Side-chain changes in a minibinder against YtxJ

The target was the bacillithiol system redox-active protein YtxJ from Flavobacteriales: MIWNDFKEEAQLNELIDRSSDEFICIFKHSARCNISTMVKSRLESSSDEKIQSQPIFLINVLKNRAISDQVASTFNLVHESPQLLVVKNRELIHHSAHTGITVEGLKQALTNNS

The starting design was a 65-residue minibinder: DLYYVMRLFYRYFRRNVKDGEAAFARLLRSMSARELYRFYRQYRREHPGLSPEEAARGLAEEIAQ

At one side of the site, binder helix 2 and the following loop lay against target V78 and the stretch from A97 to G100. Binder helix 3 bridged from target T99 to the helix carrying N34, I35 and M38, with binder F39 resting on all four residues. Helix 4 passed target C33 and I35, leaving the binder's C-terminus beside target R65 and H79. All structures and binding outcomes here were computed, and none was checked by experiment.

1. E35T, in binder helix 3, gave a poorer predicted binder than the starting baseline. The glutamate had hydrogen-bonded to target T99 and packed against it, whereas the threonine only grazed it, probably for lack of reach. Binder S30 also lost its backbone hydrogen bond to T99, and binder F39 and Q42 came away from target N34.

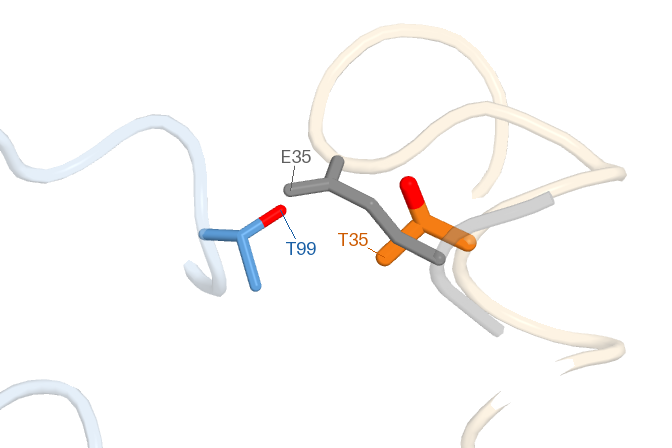
E35T beside target T99, with the old side chain in gray, the new one in orange and the target in blue. Throughout, dashed lines are the polar contacts of just the one model drawn; a bond that most other predictions lack is treated as absent in the text.

2. With L27T/S30G, predicted binding was far weaker, and the binder could not be placed reliably. Binder L27 had leaned on target H98, while binder S30 had touched A97 and made side-chain or backbone hydrogen bonds to H98, T99 and G100. Trimming both plausibly undermined this patch, and glycine may also have loosened helix 2.

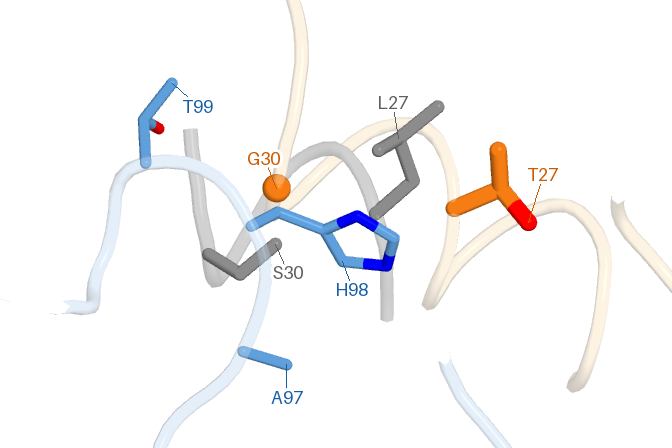
S30G and L27T with target A97, H98 and T99.

3. Q65D increased predicted affinity greatly and became the baseline. The binder's terminal glutamine had made only backbone hydrogen bonds, to target R65 and H79. Aspartate kept the H79 bond, formed a salt bridge with target R32, hydrogen-bonded to target S30 and packed against both that serine and target L62. A short acidic side chain seemed well matched to this arginine-flanked spot. Elsewhere, binder M31 gained target H98, and binder S30 lost its backbone bond to T99.

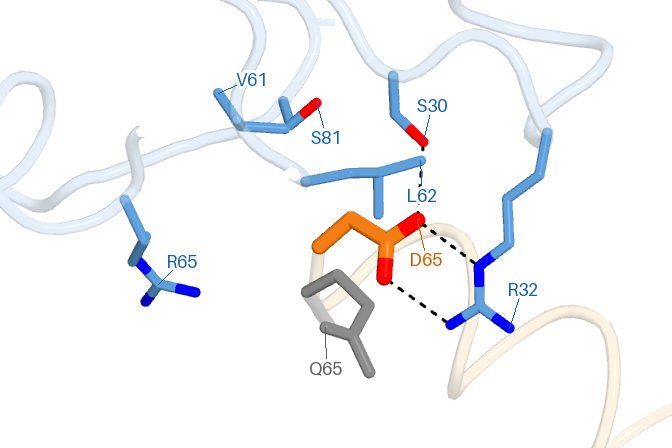
Q65D among target S30, R32, V61, L62, R65 and S81.

4. E46D was predicted to be harmless but no improvement, so the baseline stayed. Either acid hydrogen-bonded to target N34 from helix 3, and the loss of packing between binder Q42 and N34 had no evident cost.

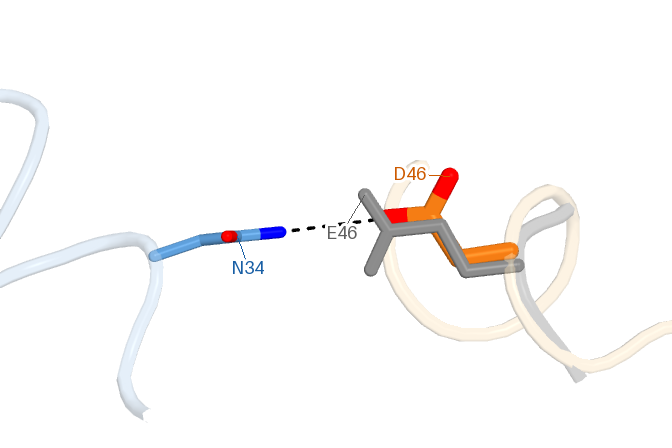
E46D next to target N34.

5. R11E/L59Y was a better predicted binder, and both changes were carried forward. On helix 4, the leucine had only brushed target I35; the longer tyrosine lay against target N34 and hydrogen-bonded to it. Binder F39 gained a backbone hydrogen bond to N34 as binder Q42 and E46 let go of it, while binder R26 picked up target E80 and binder S30 left A97. Position 11, on helix 1, had no lasting target contact in either form, so the tyrosine was the likelier cause, although it was not tested alone.

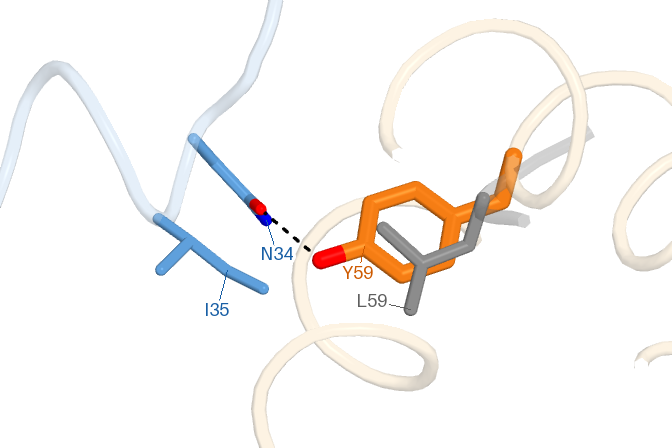
L59Y with target N34 and I35.

6. Predicted affinity decreased sharply with S30N/D65P, which yielded no dependable complex. Proline removed the carboxylate that had paired with target R32, and asparagine may have been too bulky where binder S30 had hydrogen-bonded to target H98. Either change could have been responsible.

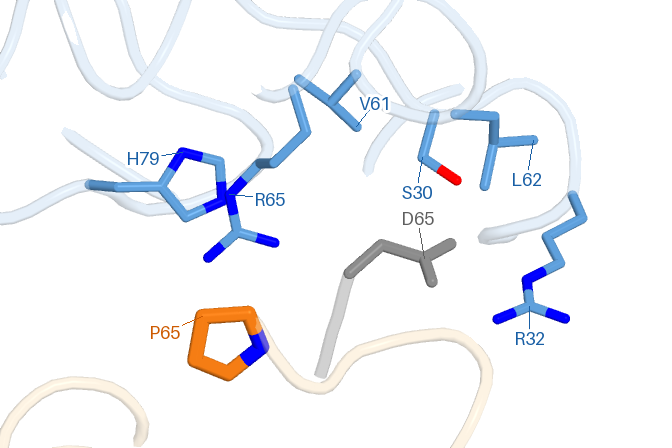
D65P overlaid on the baseline pose, with target S30, R32, V61, L62, R65 and H79.

7. F13Y/Y59S was expected to be a much weaker binder, and its position on the target was uncertain. Serine retained a hydroxyl but presumably could not reproduce the tyrosine's reach or its packing against target N34. Binder F13 had made no steady target contact, though changing it could have disturbed the binder's own fold.

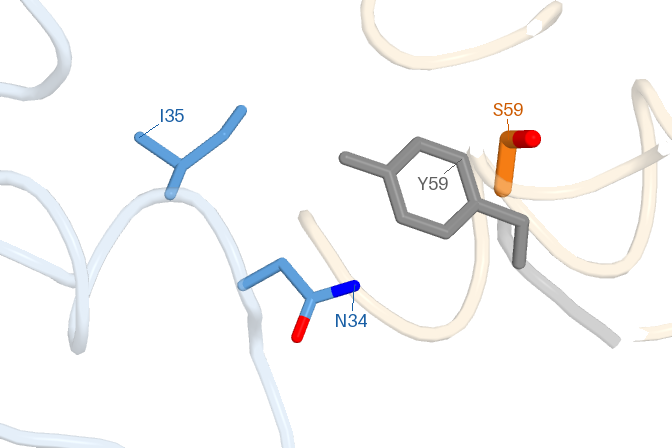
Y59S near target N34 and I35.

8. R26E/I63F was predicted to be very harmful, leaving no credible binding mode. Binder R26 had rested on target V78 and E80, so reversing its charge may have set two acids against each other. Binder I63 had lightly touched target C33, I35 and S81, where a phenyl ring might not have fitted. The two effects could not be separated.

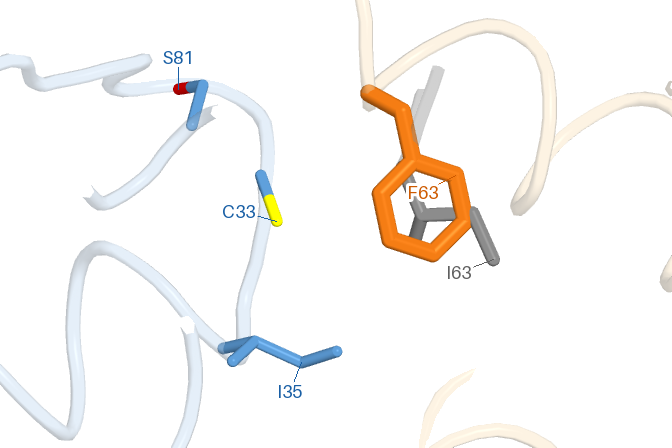
I63F superimposed on the baseline pose, with target C33, I35 and S81.

9. Y43L/E61A gave a far poorer predicted binder with no well-defined placement. Binder Y43 had merely skimmed target N34, and binder E61 had done the same at target R32. Such marginal contacts did not explain so large a loss.

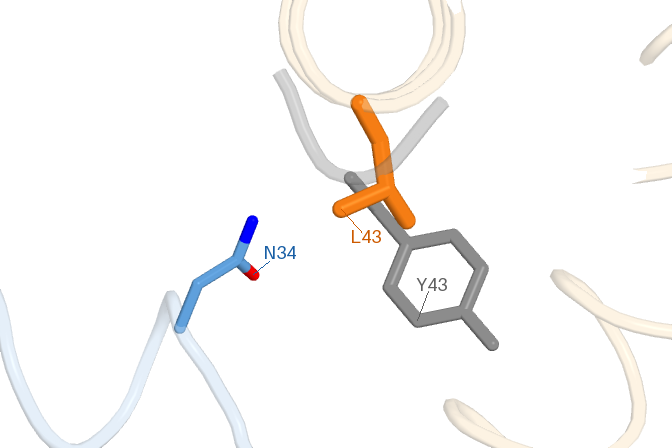
Y43L laid onto the baseline pose beside target N34.

10. Predicted binding was also much weaker for L27I/M31A, which found no convincing seat on the target. From the loop after helix 2, binder M31 had spanned target I35 and T99, a surface that alanine was probably too small to cover. The branched isoleucine might also have altered the contact between binder position 27 and target H98.

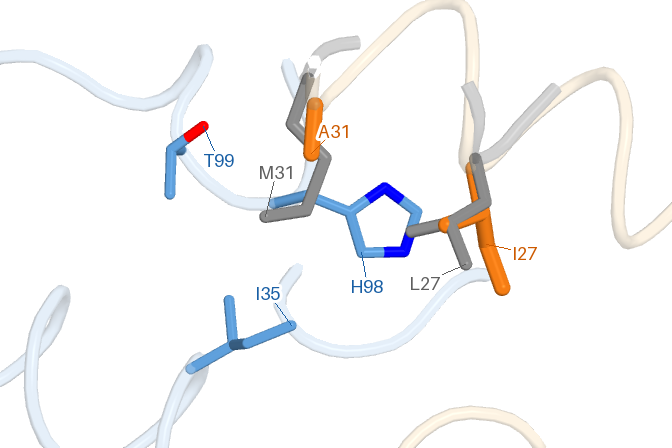
M31A and L27I overlaid on the baseline pose, with target I35, H98 and T99.

11. L27I/Y43K left predicted affinity about the same and was not kept. Isoleucine packed against target H98 as leucine had, and lysine traded the tyrosine's faint contact with target N34 for a hydrogen bond to the backbone of target R32. This pointed to M31A as the main problem in the previous candidate, and suggested that binder position 43 did not need a ring.

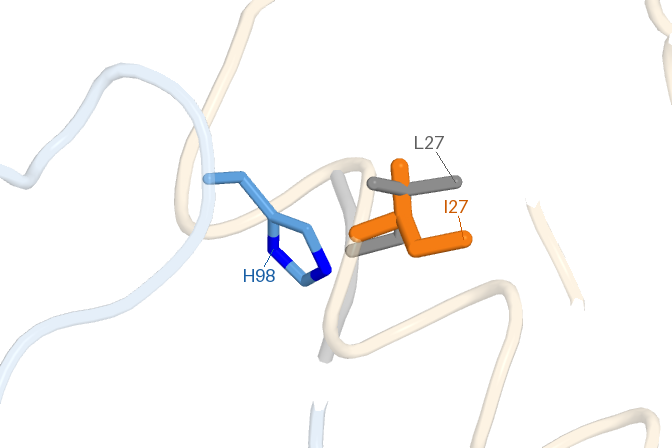
L27I against target H98.

12. E62Q/D65Q was expected to be a weaker binder than the baseline. Binder position 62 still lay against target R32, but restoring glutamine at 65 gave up the R32 salt bridge and the contacts with target S30, leaving only backbone hydrogen bonds. Binder R26 also lost target E80. The result agreed with candidate 3, although removing a second negative charge near R32 may have contributed.

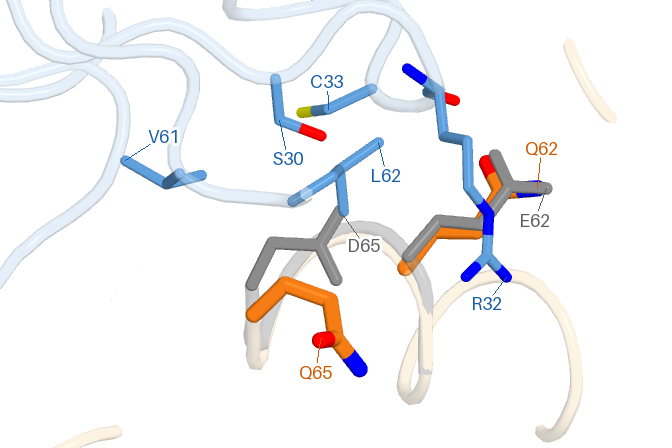
D65Q and E62Q with target S30, R32, C33, V61 and L62.

13. For E35K/Y59F, predicted affinity decreased steeply, and no reliable pose emerged. Lysine reversed the charge of the residue that had hydrogen-bonded to target T99, and phenylalanine removed the hydroxyl from the one bonded to target N34. Disturbing both polar links was a plausible cause, but the value of the hydroxyl alone remained unknown.

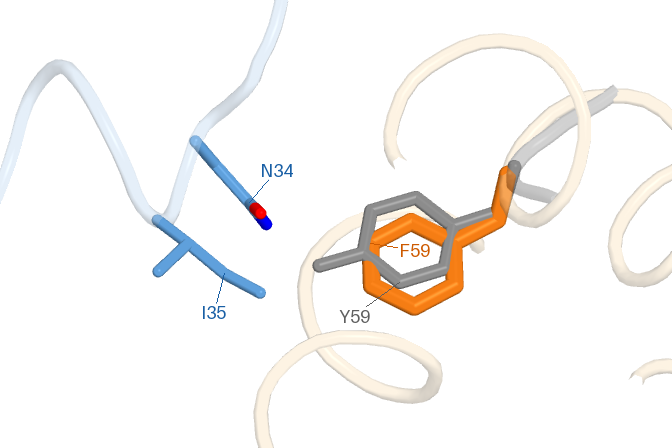
Y59F superimposed on the baseline pose, with target N34 and I35.

14. L27F made little difference to predicted binding, and the baseline kept its leucine. The ring held on to target H98 and also reached target I35, while binder R26 slipped off target E80. There was apparently room for a larger hydrophobic group, but no net reward for supplying one.

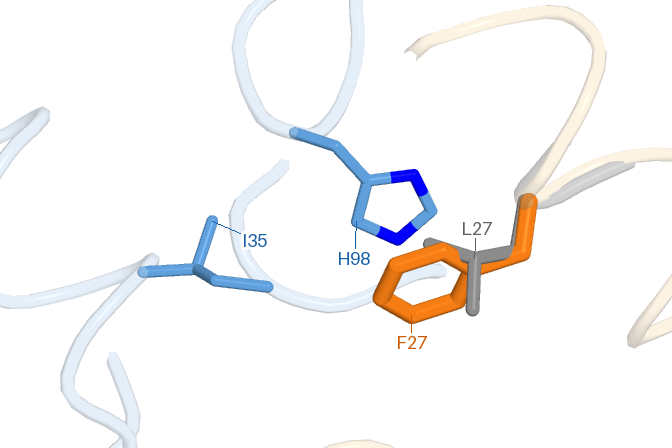
L27F with target I35 and H98.

15. Y40F/A64L was predicted to be helpful and became the baseline. Binder position 40 had no persistent target contact before or after, and the leucine at 64 only just reached target R65 and H79. Elsewhere, binder S30 regained target A97 and binder I63 settled against target I35, while binder R26 lost target E80 and binder D65 lost its backbone bond to target R65. The binder may have seated itself a little differently, but the contacts gave no clear reason to credit either change.

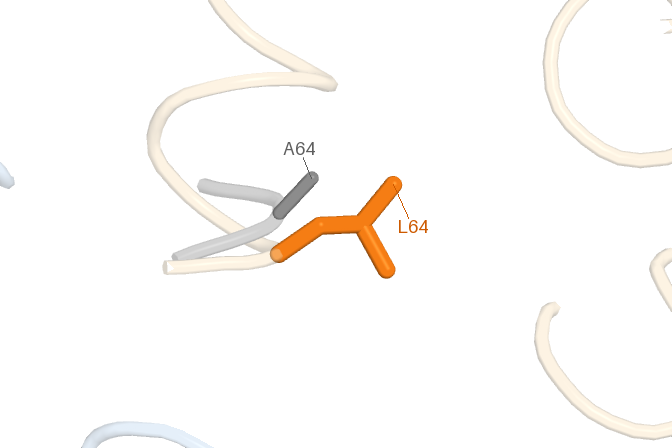
A64L on the binder, with no target residue near enough to be drawn.

16. S30E/E35L was a much poorer predicted binder and could not be positioned with confidence. The binder's small S30 had fitted against target A97 and H98, its backbone bonded to that of G100, so glutamate probably crowded the spot and may have been repelled by target E80. Leucine at binder position 35 could not make the side-chain hydrogen bond to target T99. Both changes were suspect.

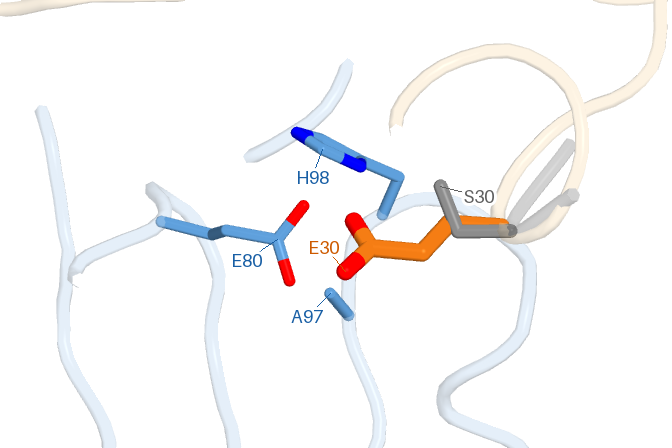
S30E laid onto the baseline pose, with target E80, A97 and H98.

The best design was candidate 15, which carried R11E/Y40F/L59Y/A64L/Q65D and was a far better predicted binder than the start, with a confidently modelled interface: DLYYVMRLFYEYFRRNVKDGEAAFARLLRSMSARELYRFFRQYRREHPGLSPEEAARGYAEEILD

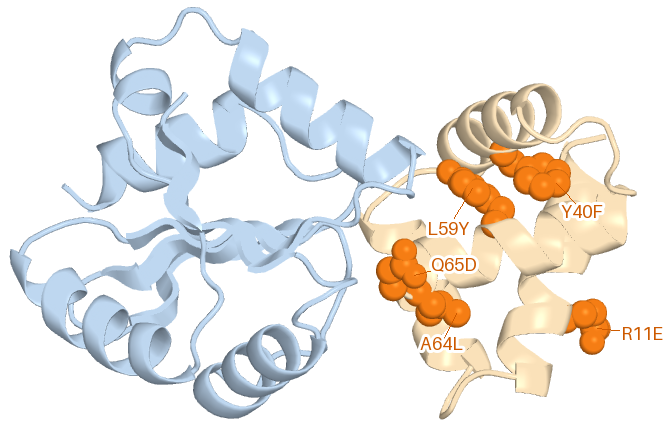
The final complex, with the target in pale blue, the binder in pale orange and the side chains that differ from the start as orange spheres.

Against this target, the predictions most clearly favored an aspartate at binder position 65, paired with target R32 and hydrogen-bonded to target S30. They also favored side chains long enough to make two other hydrogen bonds: glutamate at binder position 35 for target T99 and, on the evidence of paired changes, tyrosine at 59 for target N34. Between these polar contacts, hydrophobic binder residues M31, F39 and I63 gathered around target I35, though F39 was never varied. At target H98, the preferred arrangement was a small serine at binder position 30 and a hydrophobic residue at 27, where leucine, isoleucine and phenylalanine all served.

The predictions argued against removing the side-chain charge at binder position 65 or shortening E35. Replacing binder S30, trimming M31 or Y59, reversing the charge of R26 and enlarging I63 all looked risky, as did Y43L/E61A, but these were tested only in pairs, so no single change could take the blame.